The binder covers a patch of a protostome glutathione transferase that spans several strands, an adjoining helix and nearby loops, where hydrophobic side chains lie among charged ones. It is an antibody Fv, numbered sequentially along each chain. All structures and binding outcomes here are computed predictions, and none has been measured in an assay.

Target sequence: MEYKFYYFPGRGLGEIARQIFALAGVHYEDIRVTQDKWPEIKPLMPFEQMPVLEVDGQQIPQSLAIARYLARKYGILI

Starting design: VH: QVQLQQSGTELKKPGASVKISCKATGYSITDYTFEWIKQRPGHGLEWIGEIDLEKDTINYNENFKGKATFTANTSSNTVYMQLSSLTSEDSAVYYCARSLFGFPPQYWGQGTLVTVSA VL: DIVMTQSQKFMSTSVGDRVSVTCKASQNVGYYLAWYQEKPGQSPKTLIYSATRRFSGVPDRFTGSASGTDFTLTITNVQSEDLAEYFCQQRRSTPYTFGGGTKLEIK

Structure prediction before any mutation:
Amino acid sequence: MEYKFYYFPGRGLGEIARQIFALAGVHYEDIRVTQDKWPEIKPLMPFEQMPVLEVDGQQIPQSLAIARYLARKYGILI
Amino acid sequence: QVQLQQSGTELKKPGASVKISCKATGYSITDYTFEWIKQRPGHGLEWIGEIDLEKDTINYNENFKGKATFTANTSSNTVYMQLSSLTSEDSAVYYCARSLFGFPPQYWGQGTLVTVSA
Amino acid sequence: DIVMTQSQKFMSTSVGDRVSVTCKASQNVGYYLAWYQEKPGQSPKTLIYSATRRFSGVPDRFTGSASGTDFTLTITNVQSEDLAEYFCQQRRSTPYTFGGGTKLEIK
Repeated sequence: MEYKFYYFPGRGLGEIARQIFALAGVHYEDIRVTQDKWPEIKPLMPFEQMPVLEVDGQQIPQSLAIARYLARKYGILI
Repeated sequence: QVQLQQSGTELKKPGASVKISCKATGYSITDYTFEWIKQRPGHGLEWIGEIDLEKDTINYNENFKGKATFTANTSSNTVYMQLSSLTSEDSAVYYCARSLFGFPPQYWGQGTLVTVSA
Repeated sequence: DIVMTQSQKFMSTSVGDRVSVTCKASQNVGYYLAWYQEKPGQSPKTLIYSATRRFSGVPDRFTGSASGTDFTLTITNVQSEDLAEYFCQQRRSTPYTFGGGTKLEIK
């Protein structure tokens, strides 16, 4: 599995997914989209929002859906 | 408006070299990736490689190592590809394209025709 | 290198038809697949990214789909301006290889 996680540089809605990756010991690419780059990629994101998780290139939007996906996959009760 | 303007048509002899420029307007080239693509009639598109100006890395298709060299000049907002030791196999249209965060290129240059003949 | 095969070199269709352009990867590329359109006299333009997602400004009649290593670009309600060559490209691993292209003619 290749994971790419797209969010702004700060904490926030993306932190839960980052913590699940850390607990599971799973590698992911942490793509921090700065505010000046966001308008350009916004149309390429589902619902024009972040966070987004790419799983082998397939985009999964929305922070809670991402957290549930990862928690189920790696056996973490949420 | 983001645009990529490439240098004009090149007529070259075998053994010469050529340097194709790709000038960006509407933004600074820093923090972006530029990809180079070759198009020969009947051979489709071929990925030559990329220069990632954020990570400061270059990745060449092995088939173009020693043939192609990528450089950039941030003060002129221009990326370059040099092709060395030209042969007739290098006759093609060459494109530069800009990508961001691993997505396919959002912007393409207009192409530069290189013709190599004796 | 990952080989991308577009077995249909030429296709002919009529305005209003449905046409499908196929592309096969020699190994698993996940959803790291793009489709490009090259109209006569113009630079290539990205149509589809992530195998199934339309790029900004691409009409809804263009749809990408994936099944294993088989990828399809489907054009419904074909228009005369869809006269172009279509290329797939895998973007999973470098070199980011293209398919050989499919030229679509409109009768």

## Trial 1: light-chain 32

With asparagine in place of light-chain Tyr32, predicted affinity increases. The tyrosine lies against the target's Lys4, Asp56 and Gly57 and hydrogen-bonds to the Gly57 backbone. Asparagine gives up that packing and bonds to the Asp56 backbone instead. A small polar side chain may fit more easily beside this loop than a bulky ring. The variant becomes the incumbent, the design on which subsequent edits are made.

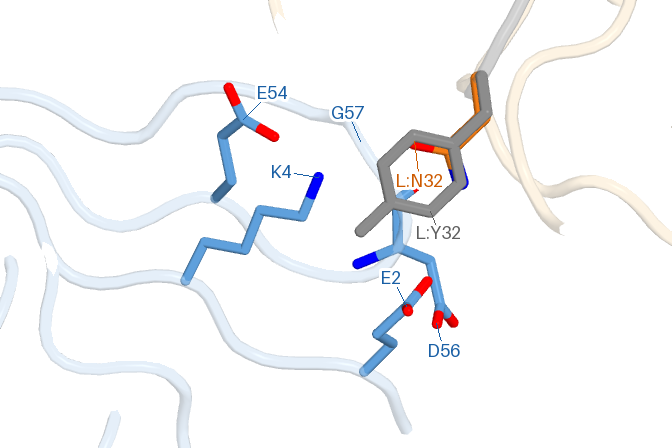
Asparagine (orange) in place of light-chain Tyr32 (gray), with target residues in blue, including Lys4, Asp56 and Gly57. Here and below, any dashes link polar atoms that lie close in one sampled model; the text counts only contacts that most of the models share.

## Trial 2: heavy-chain 103, light-chain 31

With tryptophan in place of heavy-chain Phe103 and leucine in place of light-chain Tyr31, the modelled hold on the target is looser than the incumbent's. Tryptophan keeps the phenylalanine's contacts with the target's Tyr6, Ile41, Leu44 and Met45, adding hydrogen bonds to Tyr6 and Glu54. Leucine preserves the backbone bond to Asp56 and the contacts with Gly57 and Gln58. These contacts do not explain the loss, and neither edit is kept.

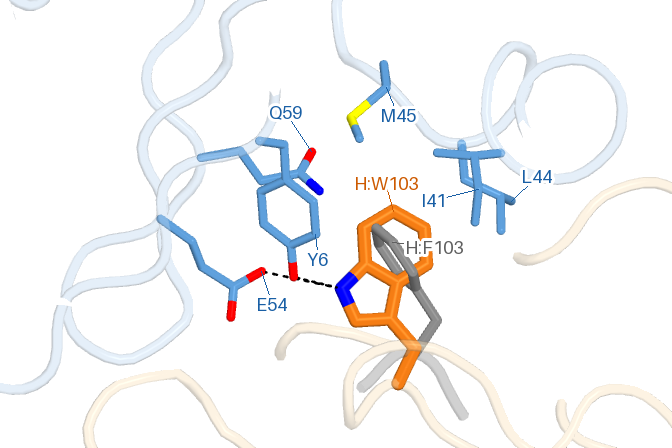
Tryptophan in place of heavy-chain Phe103, with the target's Tyr6, Ile41, Leu44, Met45 and Glu54.

## Trial 3: heavy-chain 101, light-chain 30

The form with histidine in place of both heavy-chain Phe101 and light-chain Gly30 is predicted to grip the target more tightly. Heavy-chain His101 retains the backbone hydrogen bond to the target's Tyr6 and the contacts with Ile31 and Ile41, but lets go of Val33 and Lys37. Light-chain His30 rests against Asp56, which glycine only grazes, and heavy-chain Gln106 now meets Glu40. The added loop contact may help, though the edits' effects cannot be separated. Both carry forward.

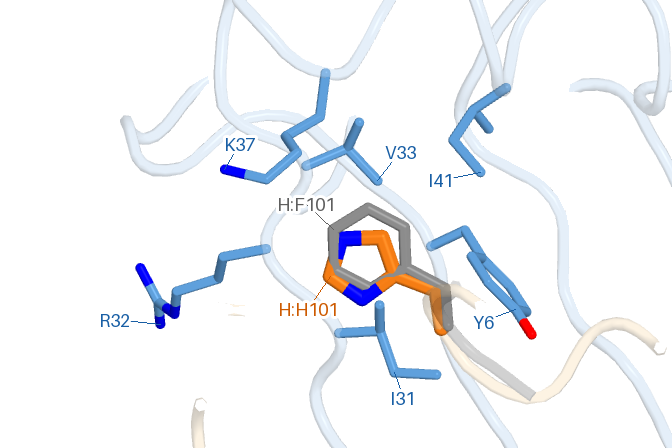
Histidine in place of heavy-chain Phe101, with the target's Tyr6, Ile31, Val33, Lys37 and Ile41.

## Trial 4: heavy-chain 32, light-chain 55

As a result of aspartate in place of heavy-chain Tyr32 and arginine in place of light-chain Phe55, computed affinity decreases sharply. Aspartate trades ring packing against the target's Lys37 for a salt bridge. Arginine finds no lasting partner, whereas phenylalanine covers Leu44. The new charge pair apparently cannot make up for the two aromatic contacts, and both edits are dropped.

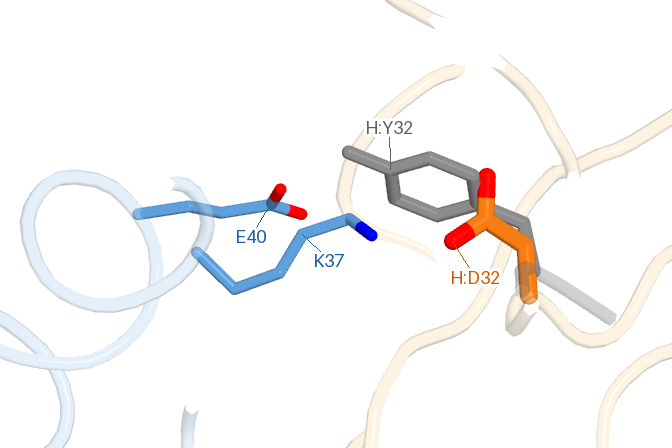
Aspartate in place of heavy-chain Tyr32, with the target's Lys37 and Glu40.

## Trial 5: heavy-chain 98

Judged against the incumbent, the variant with serine in place of heavy-chain Arg98 has a looser predicted hold. Arginine forms a salt bridge with the target's Glu40, which the short, neutral serine cannot replace. Heavy-chain Tyr32 picks up a hydrogen bond to Glu40, while heavy-chain Gln106 loses touch with it. This single edit suggests that the glutamate is best met by a positive charge. Arginine stays.

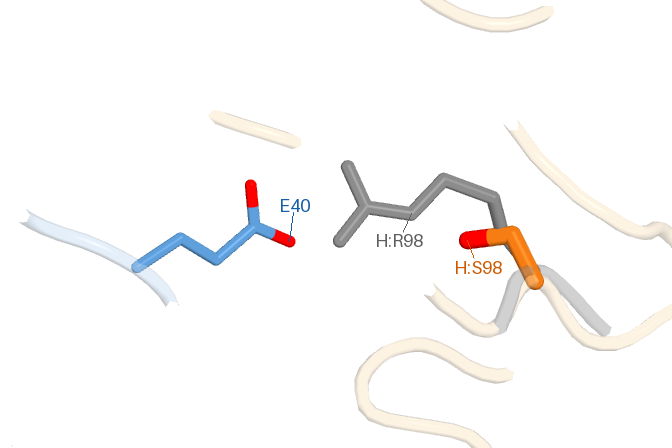
Serine in place of heavy-chain Arg98, with the target's Glu40.

## Trial 6: light-chain 53

With isoleucine in place of light-chain Arg53, the binder is expected to grip less tightly. Arginine lies along the target's Pro46 and hydrogen-bonds to Gln59, whereas isoleucine only brushes Gln59. The site seems to favor a long side chain with a polar tip, able to serve both neighbors. The edit is discarded.

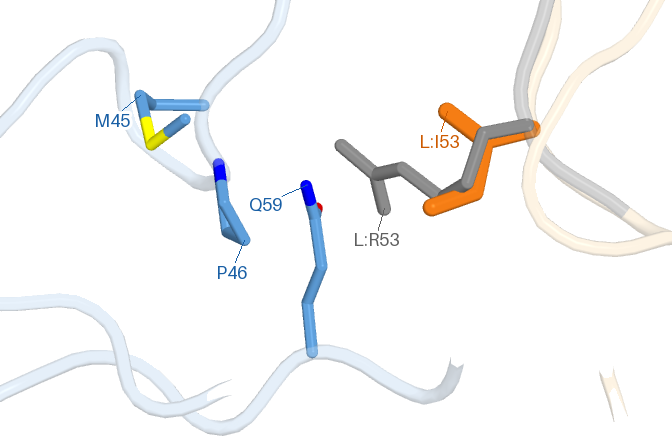
Isoleucine in place of light-chain Arg53, with the target's Met45, Pro46 and Gln59.

## Trial 7: light-chain 31 and 92

With proline in place of light-chain Tyr31 and lysine in place of light-chain Arg92, predicted affinity falls steeply. Proline still touches the target's Asp56, Gly57 and Gln58, but the backbone bond to Asp56 disappears, consistent with proline's lack of an amide hydrogen. Lysine keeps neither of arginine's salt bridges, to Glu2 and Asp56, despite its like charge. Light-chain His30, Ser50 and Arg53 also lose contacts, suggesting that this whole side of the interface loosens. Neither edit is retained.

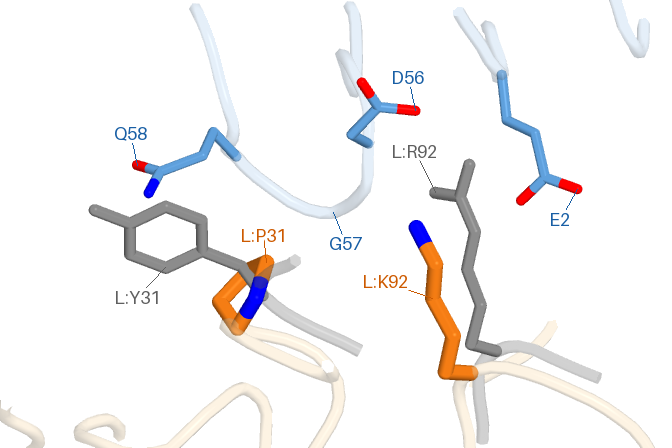
Proline in place of light-chain Tyr31 and lysine in place of light-chain Arg92, with the target's Glu2, Asp56, Gly57 and Gln58.

## Trial 8: heavy-chain 55 and 98, light-chain 31

With arginine in place of heavy-chain Lys55, lysine in place of heavy-chain Arg98 and tryptophan in place of light-chain Tyr31, the computed hold is looser than the incumbent's. Heavy-chain Arg55 loses the lysine's salt bridge to the target's Glu29. Heavy-chain Lys98 still pairs with Glu40, and the tryptophan reproduces the tyrosine's contacts. The target's Lys37 also loses its salt bridge with heavy-chain Asp31 and its packing with heavy-chain Tyr32 and Leu100. These losses may account for the result, but no one edit can be blamed. The incumbent stands.

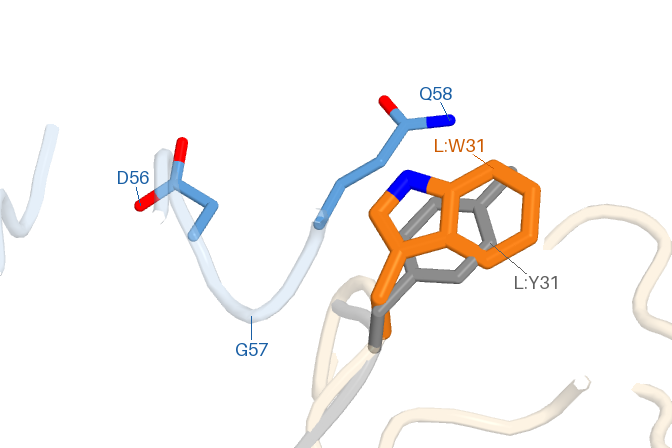
Tryptophan in place of light-chain Tyr31, with the target's Asp56, Gly57 and Gln58.

## Trial 9: light-chain 49

The form with histidine in place of light-chain Tyr49 is predicted to grip about as tightly as the incumbent. At this framework position, either ring sits against the target's Leu44 and hydrogen-bonds to its backbone, so the two appear interchangeable. Light-chain Ser56 gains a contact with Pro43, without evident benefit. The incumbent is unchanged.

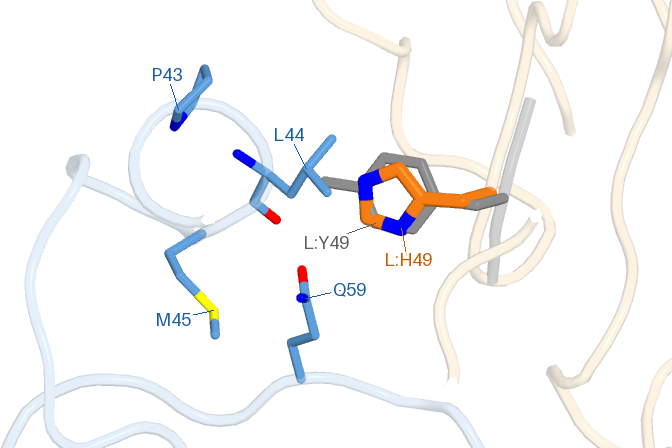
Histidine in place of light-chain Tyr49, with the target's Pro43, Leu44 and Met45.

## Trial 10: heavy-chain 103, light-chain 31

As a result of isoleucine in place of heavy-chain Phe103 and arginine in place of light-chain Tyr31, expected affinity decreases greatly. The variant cannot be placed reliably on the target, so its contacts are unknown. The edits remove one ring from the target's Tyr6, Ile41, Leu44 and Met45 and another from Gly57 and Gln58. Either loss could matter, and both edits are dropped.

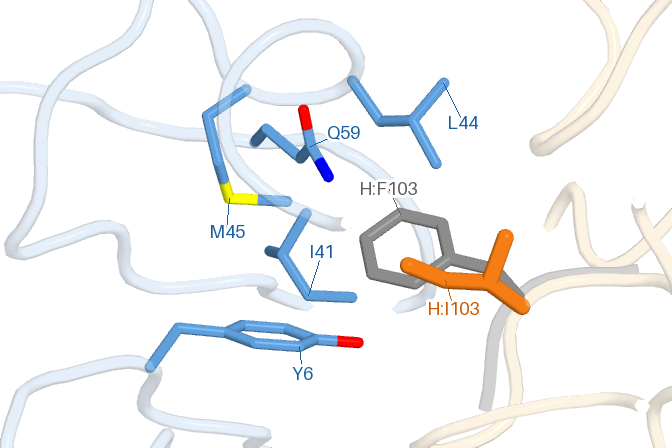
Isoleucine in place of heavy-chain Phe103, with the target's Tyr6, Ile41, Leu44 and Met45.

## Trial 11: heavy-chain 100 and 102, light-chain 53

With phenylalanine in place of heavy-chain Leu100, proline in place of heavy-chain Gly102 and asparagine in place of light-chain Arg53, the modelled hold is far looser. Phenylalanine keeps leucine's contacts with the target's Lys37 and Ile41. Proline presses against Lys4, Tyr6 and Ile31, where glycine only skims Lys4. However, neighboring heavy-chain His101 loses Tyr6, Ile31 and Ile41 and bonds to Glu29, perhaps because proline reshapes the loop. Asparagine exchanges Pro46 and Gln59 for a bond to the Gly57 backbone. None of these edits is kept.

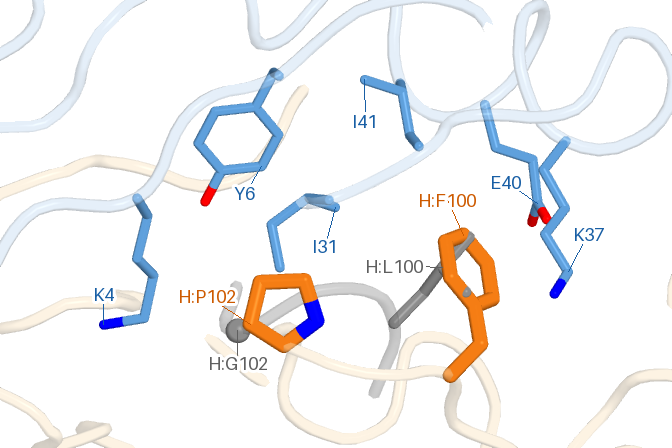
Phenylalanine in place of heavy-chain Leu100 and proline in place of heavy-chain Gly102, with the target's Lys4, Tyr6, Ile31, Lys37 and Ile41.

## Trial 12: heavy-chain 101, light-chain 49 and 94

The form with tyrosine in place of heavy-chain His101, histidine in place of light-chain Tyr49 and asparagine in place of light-chain Thr94 is predicted to grip more tightly. Tyrosine keeps the histidine's contacts and regains the target's Val33 and Lys37. It also hydrogen-bonds to the Thr34 backbone, presumably through the hydroxyl that the original phenylalanine lacks. Light-chain His49 keeps its hold on Leu44 and makes little difference alone in trial 9, while neither light-chain Thr94 nor Asn94 steadily touches the target. Tyrosine is thus the likeliest contributor, though it is not tested alone. All three edits carry forward.

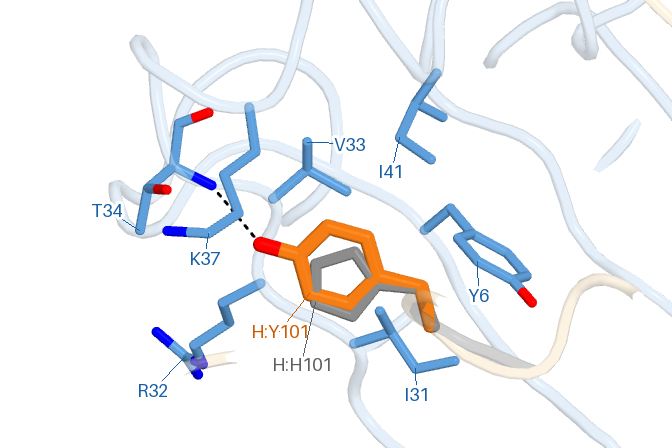
Tyrosine in place of heavy-chain His101, with the target's Tyr6, Ile31, Val33, Thr34, Lys37 and Ile41.

## Trial 13: heavy-chain 31 and 103, light-chain 55

With serine in place of heavy-chain Asp31, tryptophan in place of heavy-chain Phe103 and histidine in place of light-chain Phe55, computed affinity decreases. Serine forfeits the salt bridge to the target's Lys37, while histidine still covers Leu44. Tryptophan again keeps the hydrophobic contacts and bonds to Glu54. Heavy-chain Tyr101 shifts its backbone bond from Tyr6 to Lys4 and loses Thr34 and Lys37. The lost charge pair or crowding by the larger ring may be responsible. The incumbent remains.

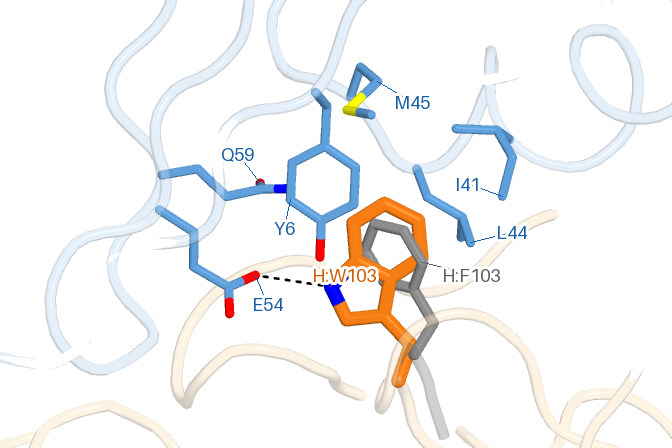
Tryptophan in place of heavy-chain Phe103, with the target's Tyr6, Ile41, Leu44, Met45 and Glu54.

## Trial 14: heavy-chain 102, light-chain 32 and 53

With glutamate in place of heavy-chain Gly102, aspartate in place of light-chain Asn32 and threonine in place of light-chain Arg53, the predicted hold is much looser. The binder adopts a different pose, with the glutamate at the target's Tyr7, Gly12 and Leu13 and the threonine at Gly10, away from Pro46 and Gln59. Aspartate has no steady partner, whereas the incumbent's asparagine sits loosely by Glu54, Asp56 and Gly57. Added negative charge near those acidic residues may disfavor the original pose. All three edits are discarded.

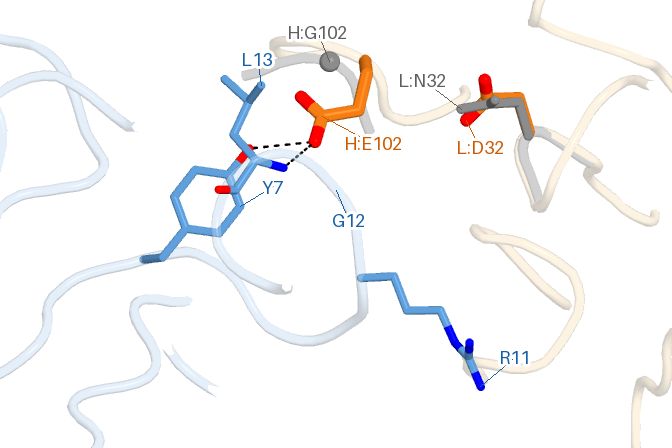
Glutamate in place of heavy-chain Gly102 and aspartate in place of light-chain Asn32, with the old binder laid onto the new pose near the target's Tyr7, Arg11, Gly12 and Leu13.

## Trial 15: heavy-chain 101

With arginine in place of heavy-chain Tyr101, the binder is expected to grip far less tightly. Arginine keeps the target's Tyr6 and Ile31 and adds a salt bridge to Glu29, but abandons Val33, Thr34, Lys37 and Ile41. Lys37 also loses its salt bridge with heavy-chain Asp31 and its packing with heavy-chain Tyr32 and Leu100. A ring reaching Ile41, as phenylalanine, histidine and tyrosine all do, appears more valuable than the charge pair. Tyrosine stays.

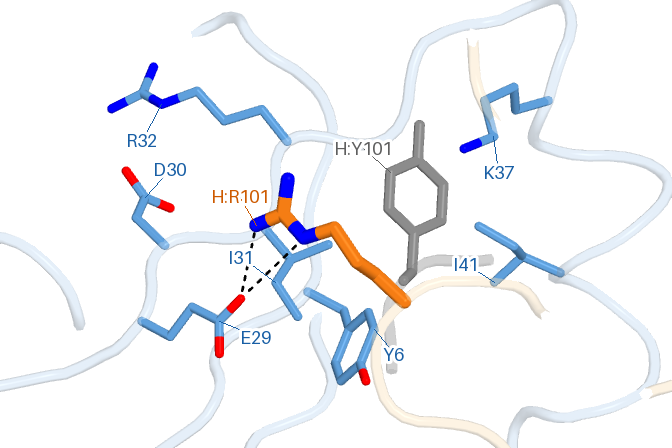
Arginine in place of heavy-chain Tyr101, with the target's Tyr6, Glu29, Ile31, Lys37 and Ile41.

## Trial 16: heavy-chain 98, light-chain 31

As a result of histidine in place of heavy-chain Arg98 and glutamine in place of light-chain Tyr31, predicted affinity drops sharply. No dependable binding arrangement emerges. Histidine, shorter and mostly neutral, is unlikely to replace the salt bridge to the target's Glu40, and glutamine offers no ring to Gly57 and Gln58. Their separate effects are unknown, and neither is kept.

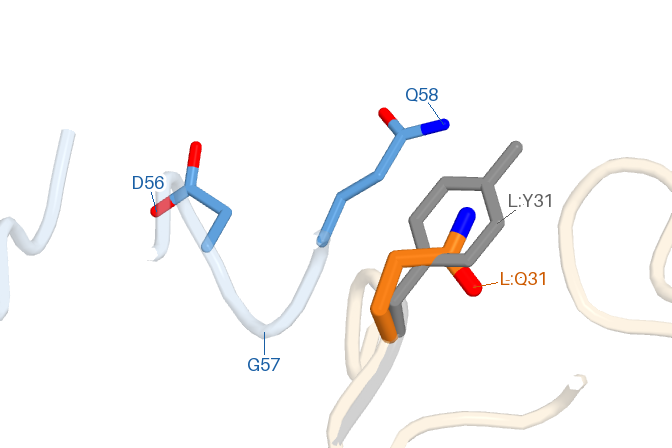
Glutamine in place of light-chain Tyr31, with the variant laid onto the earlier design's pose beside the target's Asp56, Gly57 and Gln58.

## Final design and target preferences

The best design is that of trial 12, predicted to bind far better than the start, through a confidently modelled interface. It differs from the start at heavy-chain Tyr101 and light-chain His30, Asn32, His49 and Asn94.

Final design: VH: QVQLQQSGTELKKPGASVKISCKATGYSITDYTFEWIKQRPGHGLEWIGEIDLEKDTINYNENFKGKATFTANTSSNTVYMQLSSLTSEDSAVYYCARSLYGFPPQYWGQGTLVTVSA VL: DIVMTQSQKFMSTSVGDRVSVTCKASQNVHYNLAWYQEKPGQSPKTLIHSATRRFSGVPDRFTGSASGTDFTLTITNVQSEDLAEYFCQQRRSNPYTFGGGTKLEIK

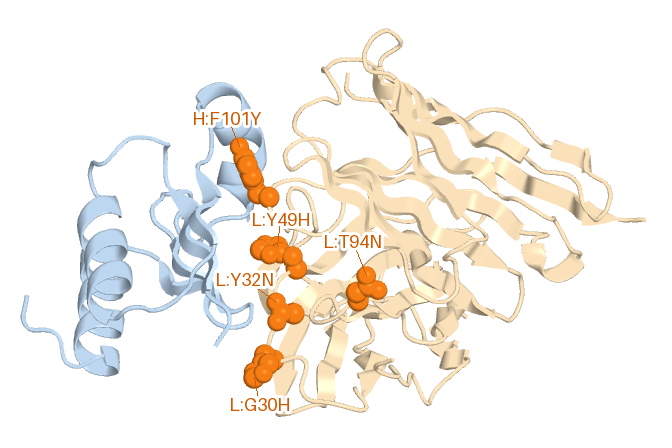
The final complex, with the target in pale blue, the binder in pale orange and side chains that differ from the start as orange spheres.

The predictions favor rings over the target's hydrophobic center: heavy-chain Tyr101 across Ile31, Val33 and Ile41, with hydrogen bonds to Tyr6 and Thr34, and heavy-chain Phe103 against Tyr6, Ile41, Leu44 and Met45. Leu44 is also covered by light-chain Phe55 and by either tyrosine or histidine at light-chain 49.

Around this center, they favor complementary charges: heavy-chain Arg98 for Glu40, heavy-chain Lys55 for Glu29, light-chain Arg92 for Glu2 and Asp56, and heavy-chain Asp31 for Lys37, which heavy-chain Tyr32 and Leu100 flank. Light-chain Arg53 spans Pro46 and Gln59. Along the target's Asp56 loop, the preferred light-chain set is His30, Tyr31 with its backbone bond, and the small, neutral Asn32.

The clearest things to avoid are arginine at heavy-chain 101, serine at heavy-chain 98 and isoleucine at light-chain 53. Every variant that replaces heavy-chain Gly102, heavy-chain Phe103 or light-chain Tyr31 is also predicted to bind less well, though always alongside other edits. In these predictions, a new salt bridge or hydrogen bond is a poor trade when it displaces established packing.